Scientist: The target is a nitroreductase from Bacillales.

Target sequence: MKLIDQVIVPLSELQIDHHRPVSQKLVLELLNHAVWAPNHMLREPWRFIYVDRGEVDKLEWFSHHPAAHLIIVIKNSSNPMKQNENIAAAFCLIQNFQLLANERELGVNICVHKWMSDRQACAKLGVSEKETIVAVLELAYGVKHQGGRQRKLPNSLNWSLLSEG

Starting minibinder: MSRAEAKKRLEKALIRLHNAVDESDAKGARRAAAEVKRLLRLVVGDPGVLRRADDQVERIRGLAGALPDKYTRQDAFEAVRAIRQILVDNQ

This is the structural model for those sequences.
Amino acid sequence: MKLIDQVIVPLSELQIDHHRPVSQKLVLELLNHAVWAPNHMLREPWRFIYVDRGEVDKLEWFSHHPAAHLIIVIKNSSNPMKQNENIAAAFCLIQNFQLLANERELGVNICVHKWMSDRQACAKLGVSEKETIVAVLELAYGVKHQGGRQRKLPNSLNWSLLSEG
Amino acid sequence: MSRAEAKKRLEKALIRLHNAVDESDAKGARRAAAEVKRLLRLVVGDPGVLRRADDQVERIRGLAGALPDKYTRQDAFEAVRAIRQILVDNQ
């Protein structure tokens, strides 16, 4: 199977298997490999909060459609460059996780919403003011819809050569 | 304390341990490791499982003095993750 055929597909483009739960054990195993993302000085300025389906009913910000949610949290830095590095490293990790999950037929949707910066929501989720939620991953097993949308190659990339004035 | 309360405290101690490793804080790592060791005895019933988890705690304790070295930190992070995996595998 070519890598291009493994293009990440949003959860909304999968027929979700609602009878197949997502286990903490599997998620942790995938995370243990995903943390090999590029990061500065091999730091790990992140942590994860797993939310199973049974806890979603108590939370107003999460969809009931996925089998589980994984909250990706970083430590804040007062240095803006280090903060940007922490955010970038977290998204490298998220991409690794999604590819690893797809290998196990686990669908992943990466969600970024305004409520993630709301202090009341963060406090309820155990996320302090010294931390930031960078994304919530929605997790479910599923298969691609047959006859689904095929991604077309772009006509061109937006690129340029650096040139002397 | 109840086993449920011990589990919650253990999770917080593991977070402190991870953060101490990330910050190259040898004293903090040793303190958090000692707390993890104590709480593991309250949470884990099976002696073989407890021994495996405790081995990882002692691995971190042995690495604490060299945490400024990034590869030592990597080894310590792997040990913290191993403790979490052992707990999840045996809950």

Colleague: All structures here are models, and the binding outcomes are predicted from them rather than measured.

Scientist: In which direction do Arg73 to Pro and Arg84 to Gln, in the binder's helix 4, push binding?

Colleague: The starting design has no reliable placement on the target, so their original contacts are unknown. Predicted binding goes down, and the starting design stays. The variant is also unplaced, though proline may disturb the helix.

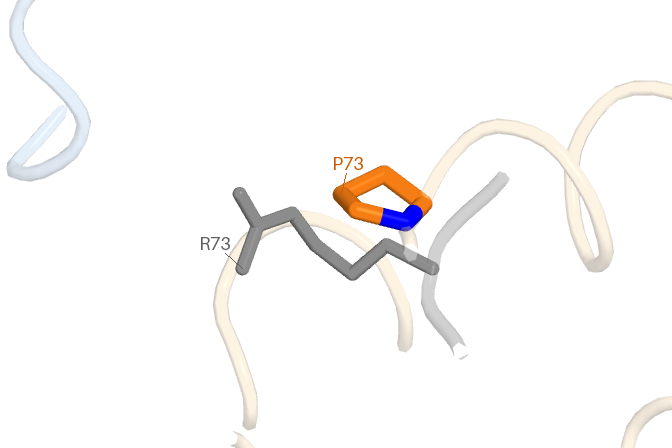
Arg73 to Pro, with the old side chain gray and the new orange; target residues, otherwise blue, are too distant to appear. Dashes in these pictures mark polar contacts in a single prediction; the text goes by what most predictions agree on, which may be fewer bonds.

Scientist: Does binding rise after Lys70 to Ser and Asp89 to Glu, also in helix 4?

Colleague: No, it is predicted to fall. Neither design docks convincingly, so contacts offer no explanation.

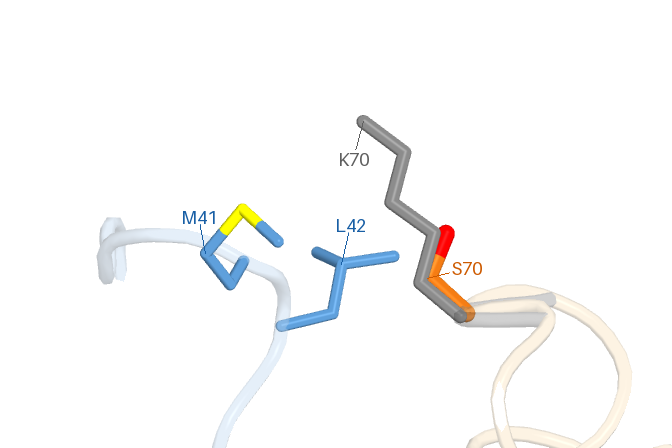
Lys70 to Ser, beside target Met41 and Leu42.

Scientist: Would Glu78 to Leu and Asp89 to Leu, removing acids from that helix, loosen its grip?

Colleague: Yes, the modeled grip loosens, again without a dependable pose to show why.

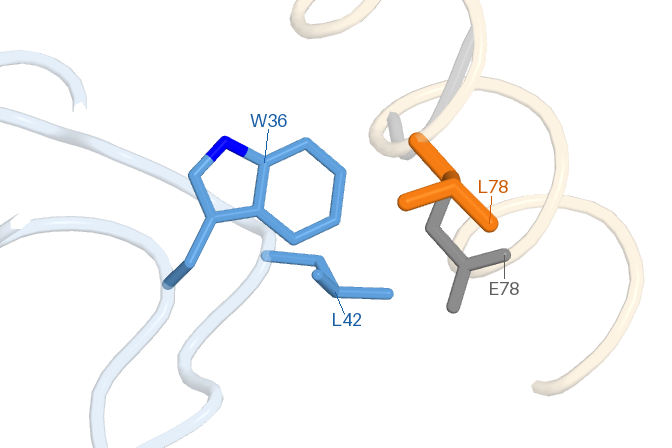
Glu78 to Leu, near target Trp36 and Leu42.

Scientist: Do Gln74 to Arg and Arg84 to Leu, on the same helix, improve binding?

Colleague: Yes, predicted binding improves, making this the best design so far. A credible pose emerges, with Leu84 grazing target Leu28 and Arg74 making no lasting contact. Leucine may suit that nonpolar neighbor better than arginine, but either mutation could be responsible.

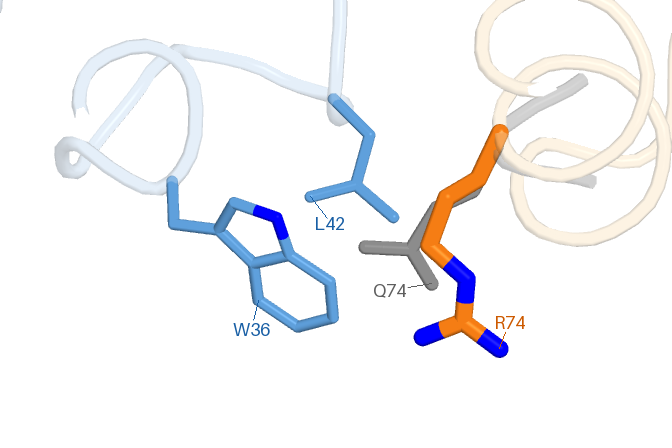
Gln74 to Arg, near target Trp36 and Leu42.

Scientist: In that design, Asn19 in helix 1 brushes target Lys75, and Val88 in helix 4 rests against target Gln24, Lys25 and Leu28. Which way do Asn19 to Asp and Val88 to Ala push binding?

Colleague: Sharply downward in the prediction, and the pose becomes uncertain. Alanine may be too small to cover valine's patch, though Asp19 could also contribute.

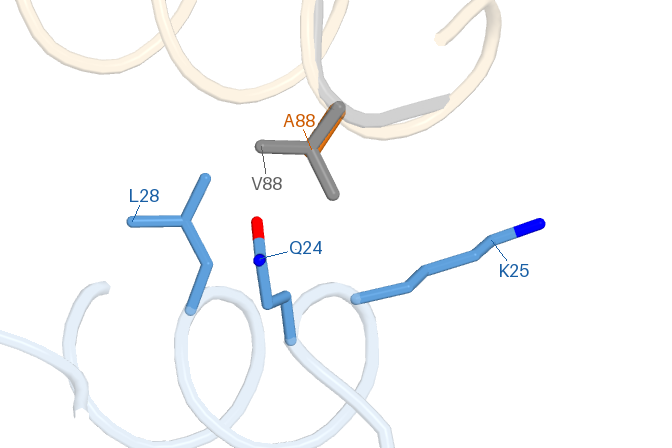
Val88 to Ala, with target Gln24, Lys25 and Leu28.

Scientist: Also in helix 1, Asp22 lies against target Arg43 and Glu44, hydrogen-bonds to them, and forms salt bridges with target Arg43 and Lys75. Does binding rise after Asn19 to Trp and Asp22 to Asn?

Colleague: Yes, computed binding rises, and both mutations carry forward. Trp19 nestles against target Pro45, Trp46, Arg47, Ile74 and Lys75 and hydrogen-bonds to target Glu131. Asn22 keeps the hydrogen bonds but not the salt bridges, and binder Glu23 loses its bridge to target Lys75. Binder Ser24 and Arg73 now reach target Arg43. The broad indole ring plausibly outweighs the lost charge pairs.

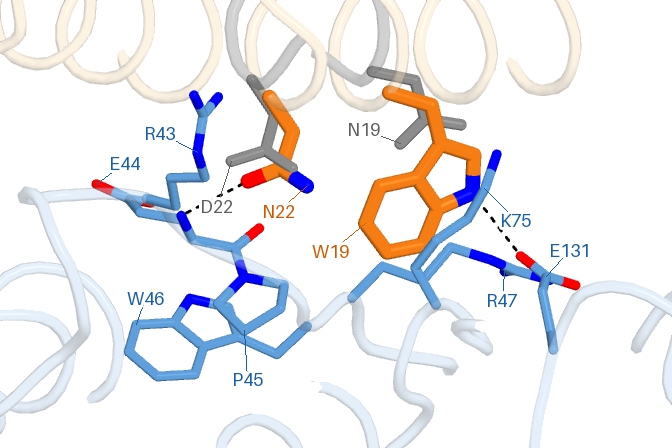
Asn19 to Trp and Asp22 to Asn, with target Arg43 through Arg47, Lys75 and Glu131.

Scientist: Gln85 in helix 4 touches target Leu28 and hydrogen-bonds to target Asn32. Would Gln85 to Met, together with reverting Trp19 to Asn, cost grip?

Colleague: Yes, the expected grip loosens. Asn19 only skims target Lys75, while Met85 meets target Leu28 and Glu29. Binder Glu23 regains its salt bridge and binder Arg81 bonds to target Asn32, but these apparently cannot replace the ring's packing.

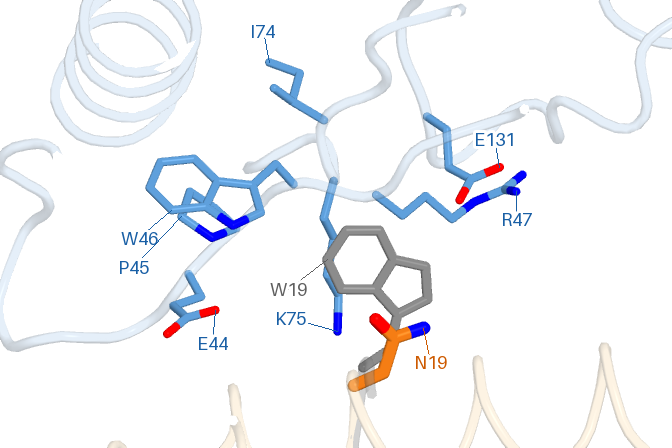
Trp19 to Asn, with target Glu44 through Arg47, Ile74, Lys75 and Glu131.

Scientist: In the best design so far, helix 4 sets Arg74 against target Trp36 and Phe77 against target Arg43 and Glu44. Do Arg74 to Pro and Phe77 to Met improve binding?

Colleague: No, predicted binding is far worse, with no trustworthy pose. Proline may distort the helix, and methionine lacks the flat face that phenylalanine offers the target loop.

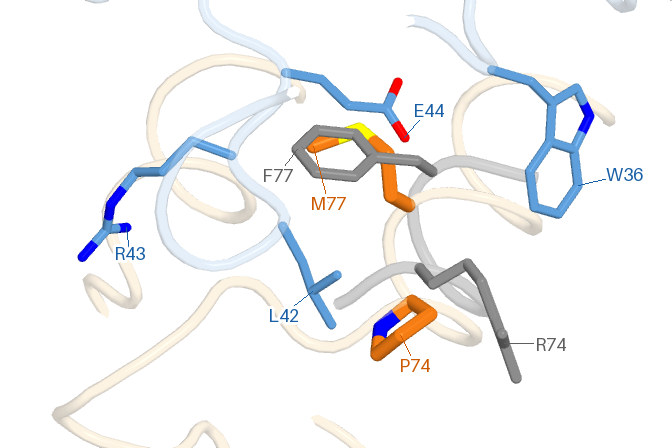
Arg74 to Pro and Phe77 to Met, with target Trp36, Leu42, Arg43 and Glu44.

Scientist: Ser24, in a binder loop, hydrogen-bonds to target Arg43, while Trp19 covers the patch around target Trp46. Where do Trp19 to Leu and Ser24 to Ala send binding?

Colleague: Steeply downward in the model, leaving the placement unclear. Leucine is smaller than tryptophan, and neither new side chain can hydrogen-bond, so either loss could matter.

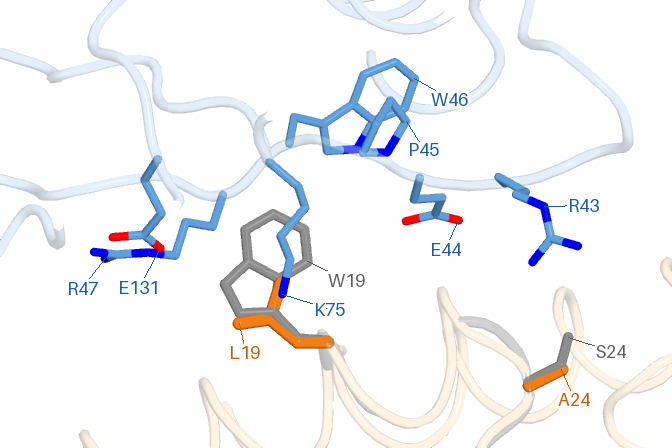
Trp19 to Leu and Ser24 to Ala, with target Arg43 through Arg47, Lys75 and Glu131.

Scientist: In helix 1, Ile15 leans on target Arg47, and Glu23 just reaches target Arg43 and Lys75. Does binding rise after Ile15 to Asp and Glu23 to Asp?

Colleague: Yes, predicted binding rises greatly, and this becomes the best design so far. Asp15 keeps the contact with target Arg47 and adds a salt bridge to it, while Asp23 pairs with target Lys75. Binder Asn22 trades its hydrogen bond to the target's Glu44 backbone for bonds to the Arg43 backbone and Lys75. Short acids seem well placed for this basic patch, though their separate shares are unknown.

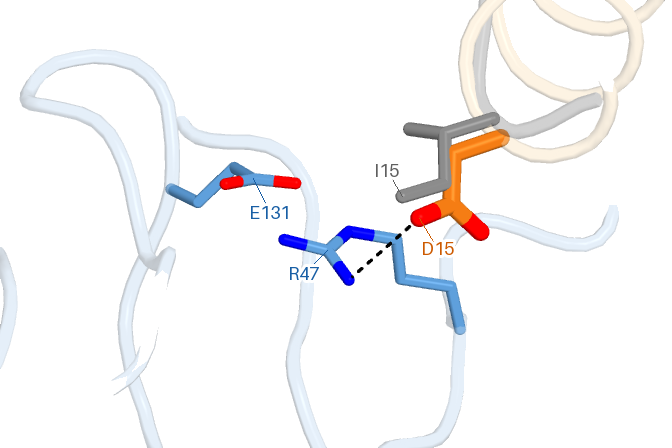
Ile15 to Asp, with target Arg47 and Glu131.

Scientist: With Asp15 paired to target Arg47 and Phe77 against target Arg43 and Glu44, would Asp15 to Gln and Phe77 to Ile weaken the grip?

Colleague: Yes, the computed grip is much looser, and no clear pose remains. Glutamine removes the charge and isoleucine the aromatic ring, and either could explain it.

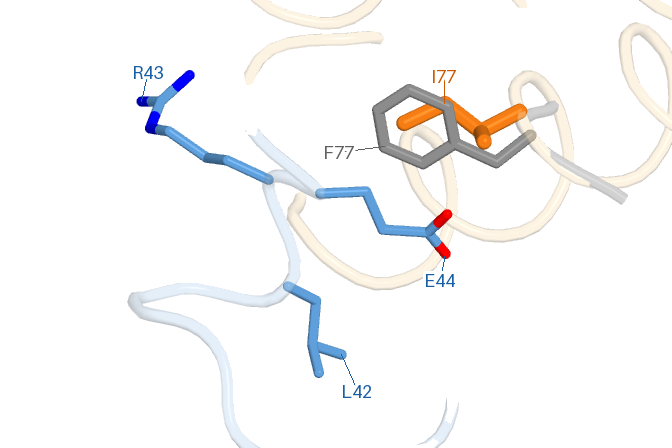
Phe77 to Ile, with target Leu42, Arg43 and Glu44.

Scientist: In helix 4, Ala79 has no stable target contact, and Gln85 bonds to target Asn32. Do Ala79 to Gly and Gln85 to Met improve binding?

Colleague: No, the prediction is roughly neutral, so neither is kept. Met85 lies against target Leu28 and Glu29, binder Arg81 takes over the bond to target Asn32, and binder Lys70 leaves target Met41. Added packing might offset glycine's tendency to loosen helices.

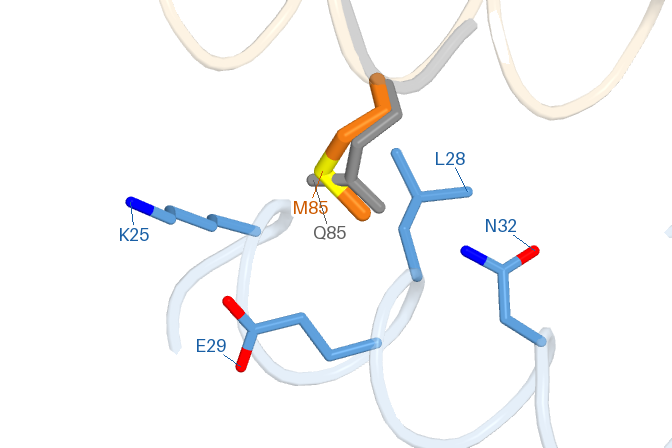
Gln85 to Met, with target Lys25, Leu28, Glu29 and Asn32.

Scientist: Lys70, early in helix 4, rests on target Met41 and Leu42. In which direction does Lys70 to Ala, paired with Gln85 to Met, push binding?

Colleague: Far downward, the model predicts, with no settled pose. Since Met85 is tolerated in the previous variant, the likelier cause is losing lysine's long chain against those nonpolar residues.

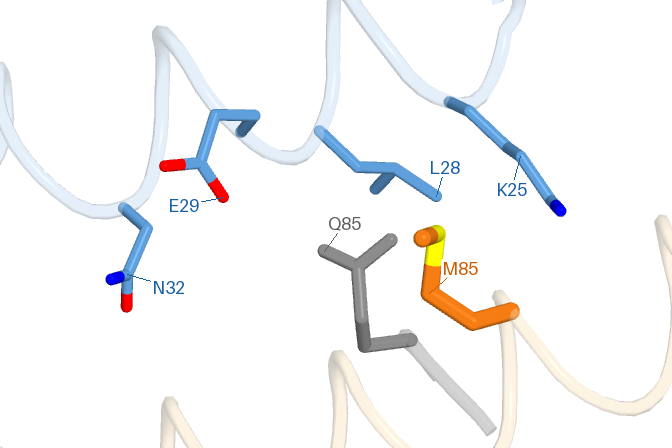
Gln85 to Met, beside target Lys25, Leu28, Glu29 and Asn32.

Scientist: Asn22 bonds to target Arg43 and Lys75, and Val88 still covers target Gln24, Lys25 and Leu28. Does binding rise after Asn22 to Pro and Val88 to Gln?

Colleague: No, predicted binding falls steeply, and the docking is unreliable. Proline probably disrupts helix 1 and its bonds to the target, while polar glutamine may fit valine's site poorly.

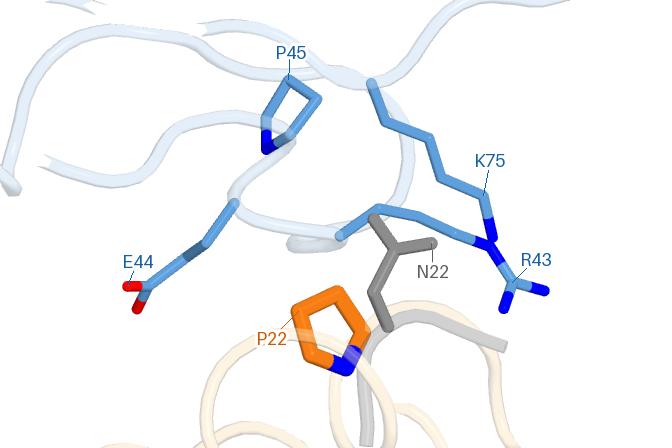
Asn22 to Pro, with target Arg43, Glu44, Pro45 and Lys75.

Scientist: Val80 in helix 4 has no consistent target contact. Would Val80 to Ile, with Gln85 to Met replacing the partner of target Asn32, cost grip?

Colleague: No, the modeled grip tightens, and both carry forward. Met85 again meets target Leu28 and Glu29, while Ile80 gains no regular contact. Methionine's packing may help, and isoleucine may support the binder's fold, but neither effect is isolated.

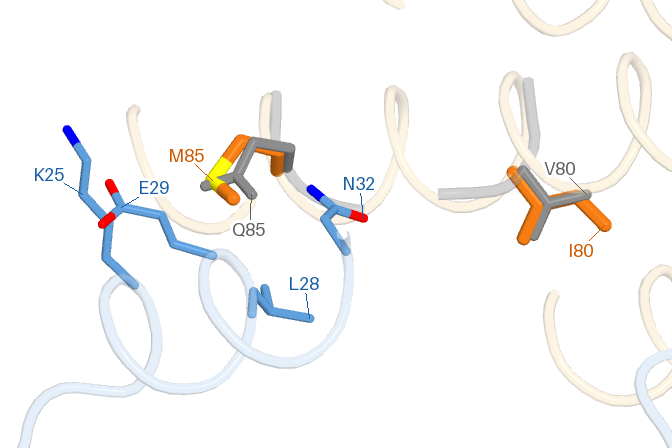
Val80 to Ile and Gln85 to Met, with target Lys25, Leu28, Glu29 and Asn32.

Scientist: Neither Pro68, in a binder loop, nor Ala79 holds steadily to the target. Do Pro68 to Glu and Ala79 to Gly improve binding?

Colleague: No, expected binding is much worse, and the pose is in doubt. Contacts don't explain this, but both mutations add backbone flexibility that might unsettle helix 4.

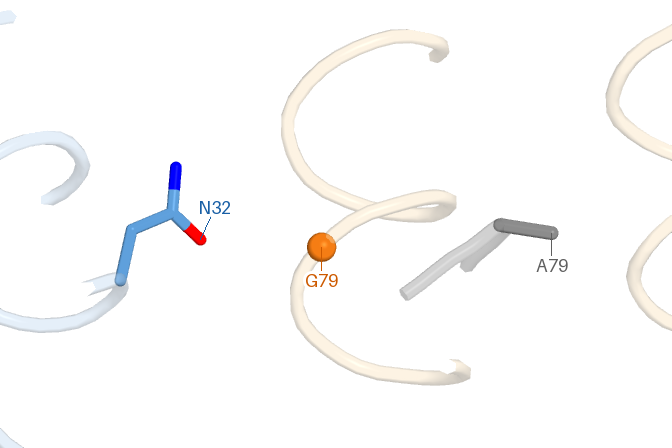
Ala79 to Gly, with target Asn32.

Scientist: Arg30 in helix 2 has no persistent target contact, while Asp89 touches target Lys25 and forms a salt bridge with it. Which way do Arg30 to Ala and Asp89 to Glu push binding?

Colleague: Predicted binding stays about level, and neither is kept. Glu89 still touches target Lys25 without the bridge, suggesting that this charge pair is dispensable.

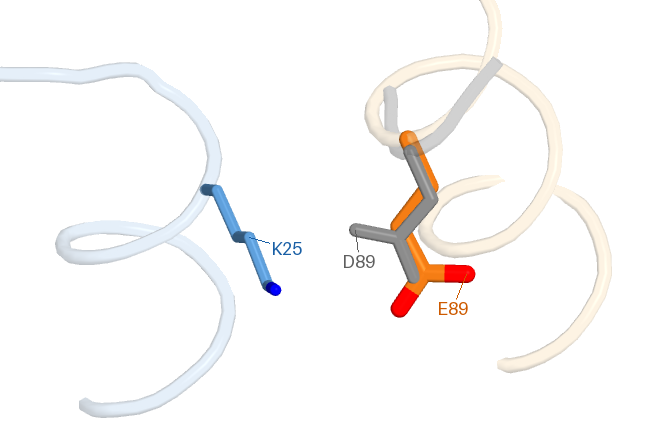
Asp89 to Glu, with target Lys25.

Scientist: Which design is best overall?

Colleague: The one carrying Asp15, Trp19, Asn22, Asp23, Arg74, Ile80, Leu84 and Met85. It has a confidently modeled interface and is predicted to bind far better than the start.

Its sequence: MSRAEAKKRLEKALDRLHWAVNDSDAKGARRAAAEVKRLLRLVVGDPGVLRRADDQVERIRGLAGALPDKYTRRDAFEAIRAILMILVDNQ

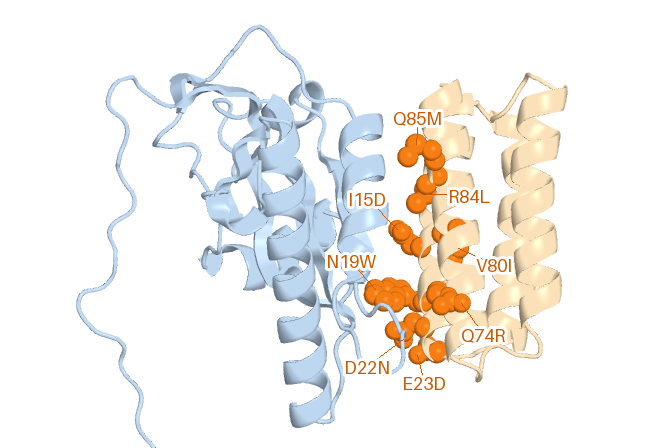
The final complex, with the target pale blue, the binder pale orange and the mutated side chains as orange spheres.

Scientist: What does this target want from a binder?

Colleague: On helix 1, the predictions favor a large aromatic at position 19 that covers target Pro45 through Arg47, Ile74 and Lys75 and bonds to target Glu131. They favor short acids at 15 and 23, facing target Arg47 and Lys75, with the binder's polar His18, Asn22 and Ser24 bonding along the target stretch from Arg43 to Trp46.

On helix 4, the favored design has a long side chain at 70 against target Met41 and Leu42, an aromatic at 77 against target Arg43 and Glu44, and Arg81 reaching target Asn32 and Glu44. Nonpolar side chains at 84, 85 and 88 gather around target Leu28.

Because the mutations come in pairs, individual roles remain inferences. Still, the predictions argue against putting proline in these helices, loosening the loop at binder position 68, shrinking the side chains at 19 or 70, or replacing the binder's Phe77 or Val88.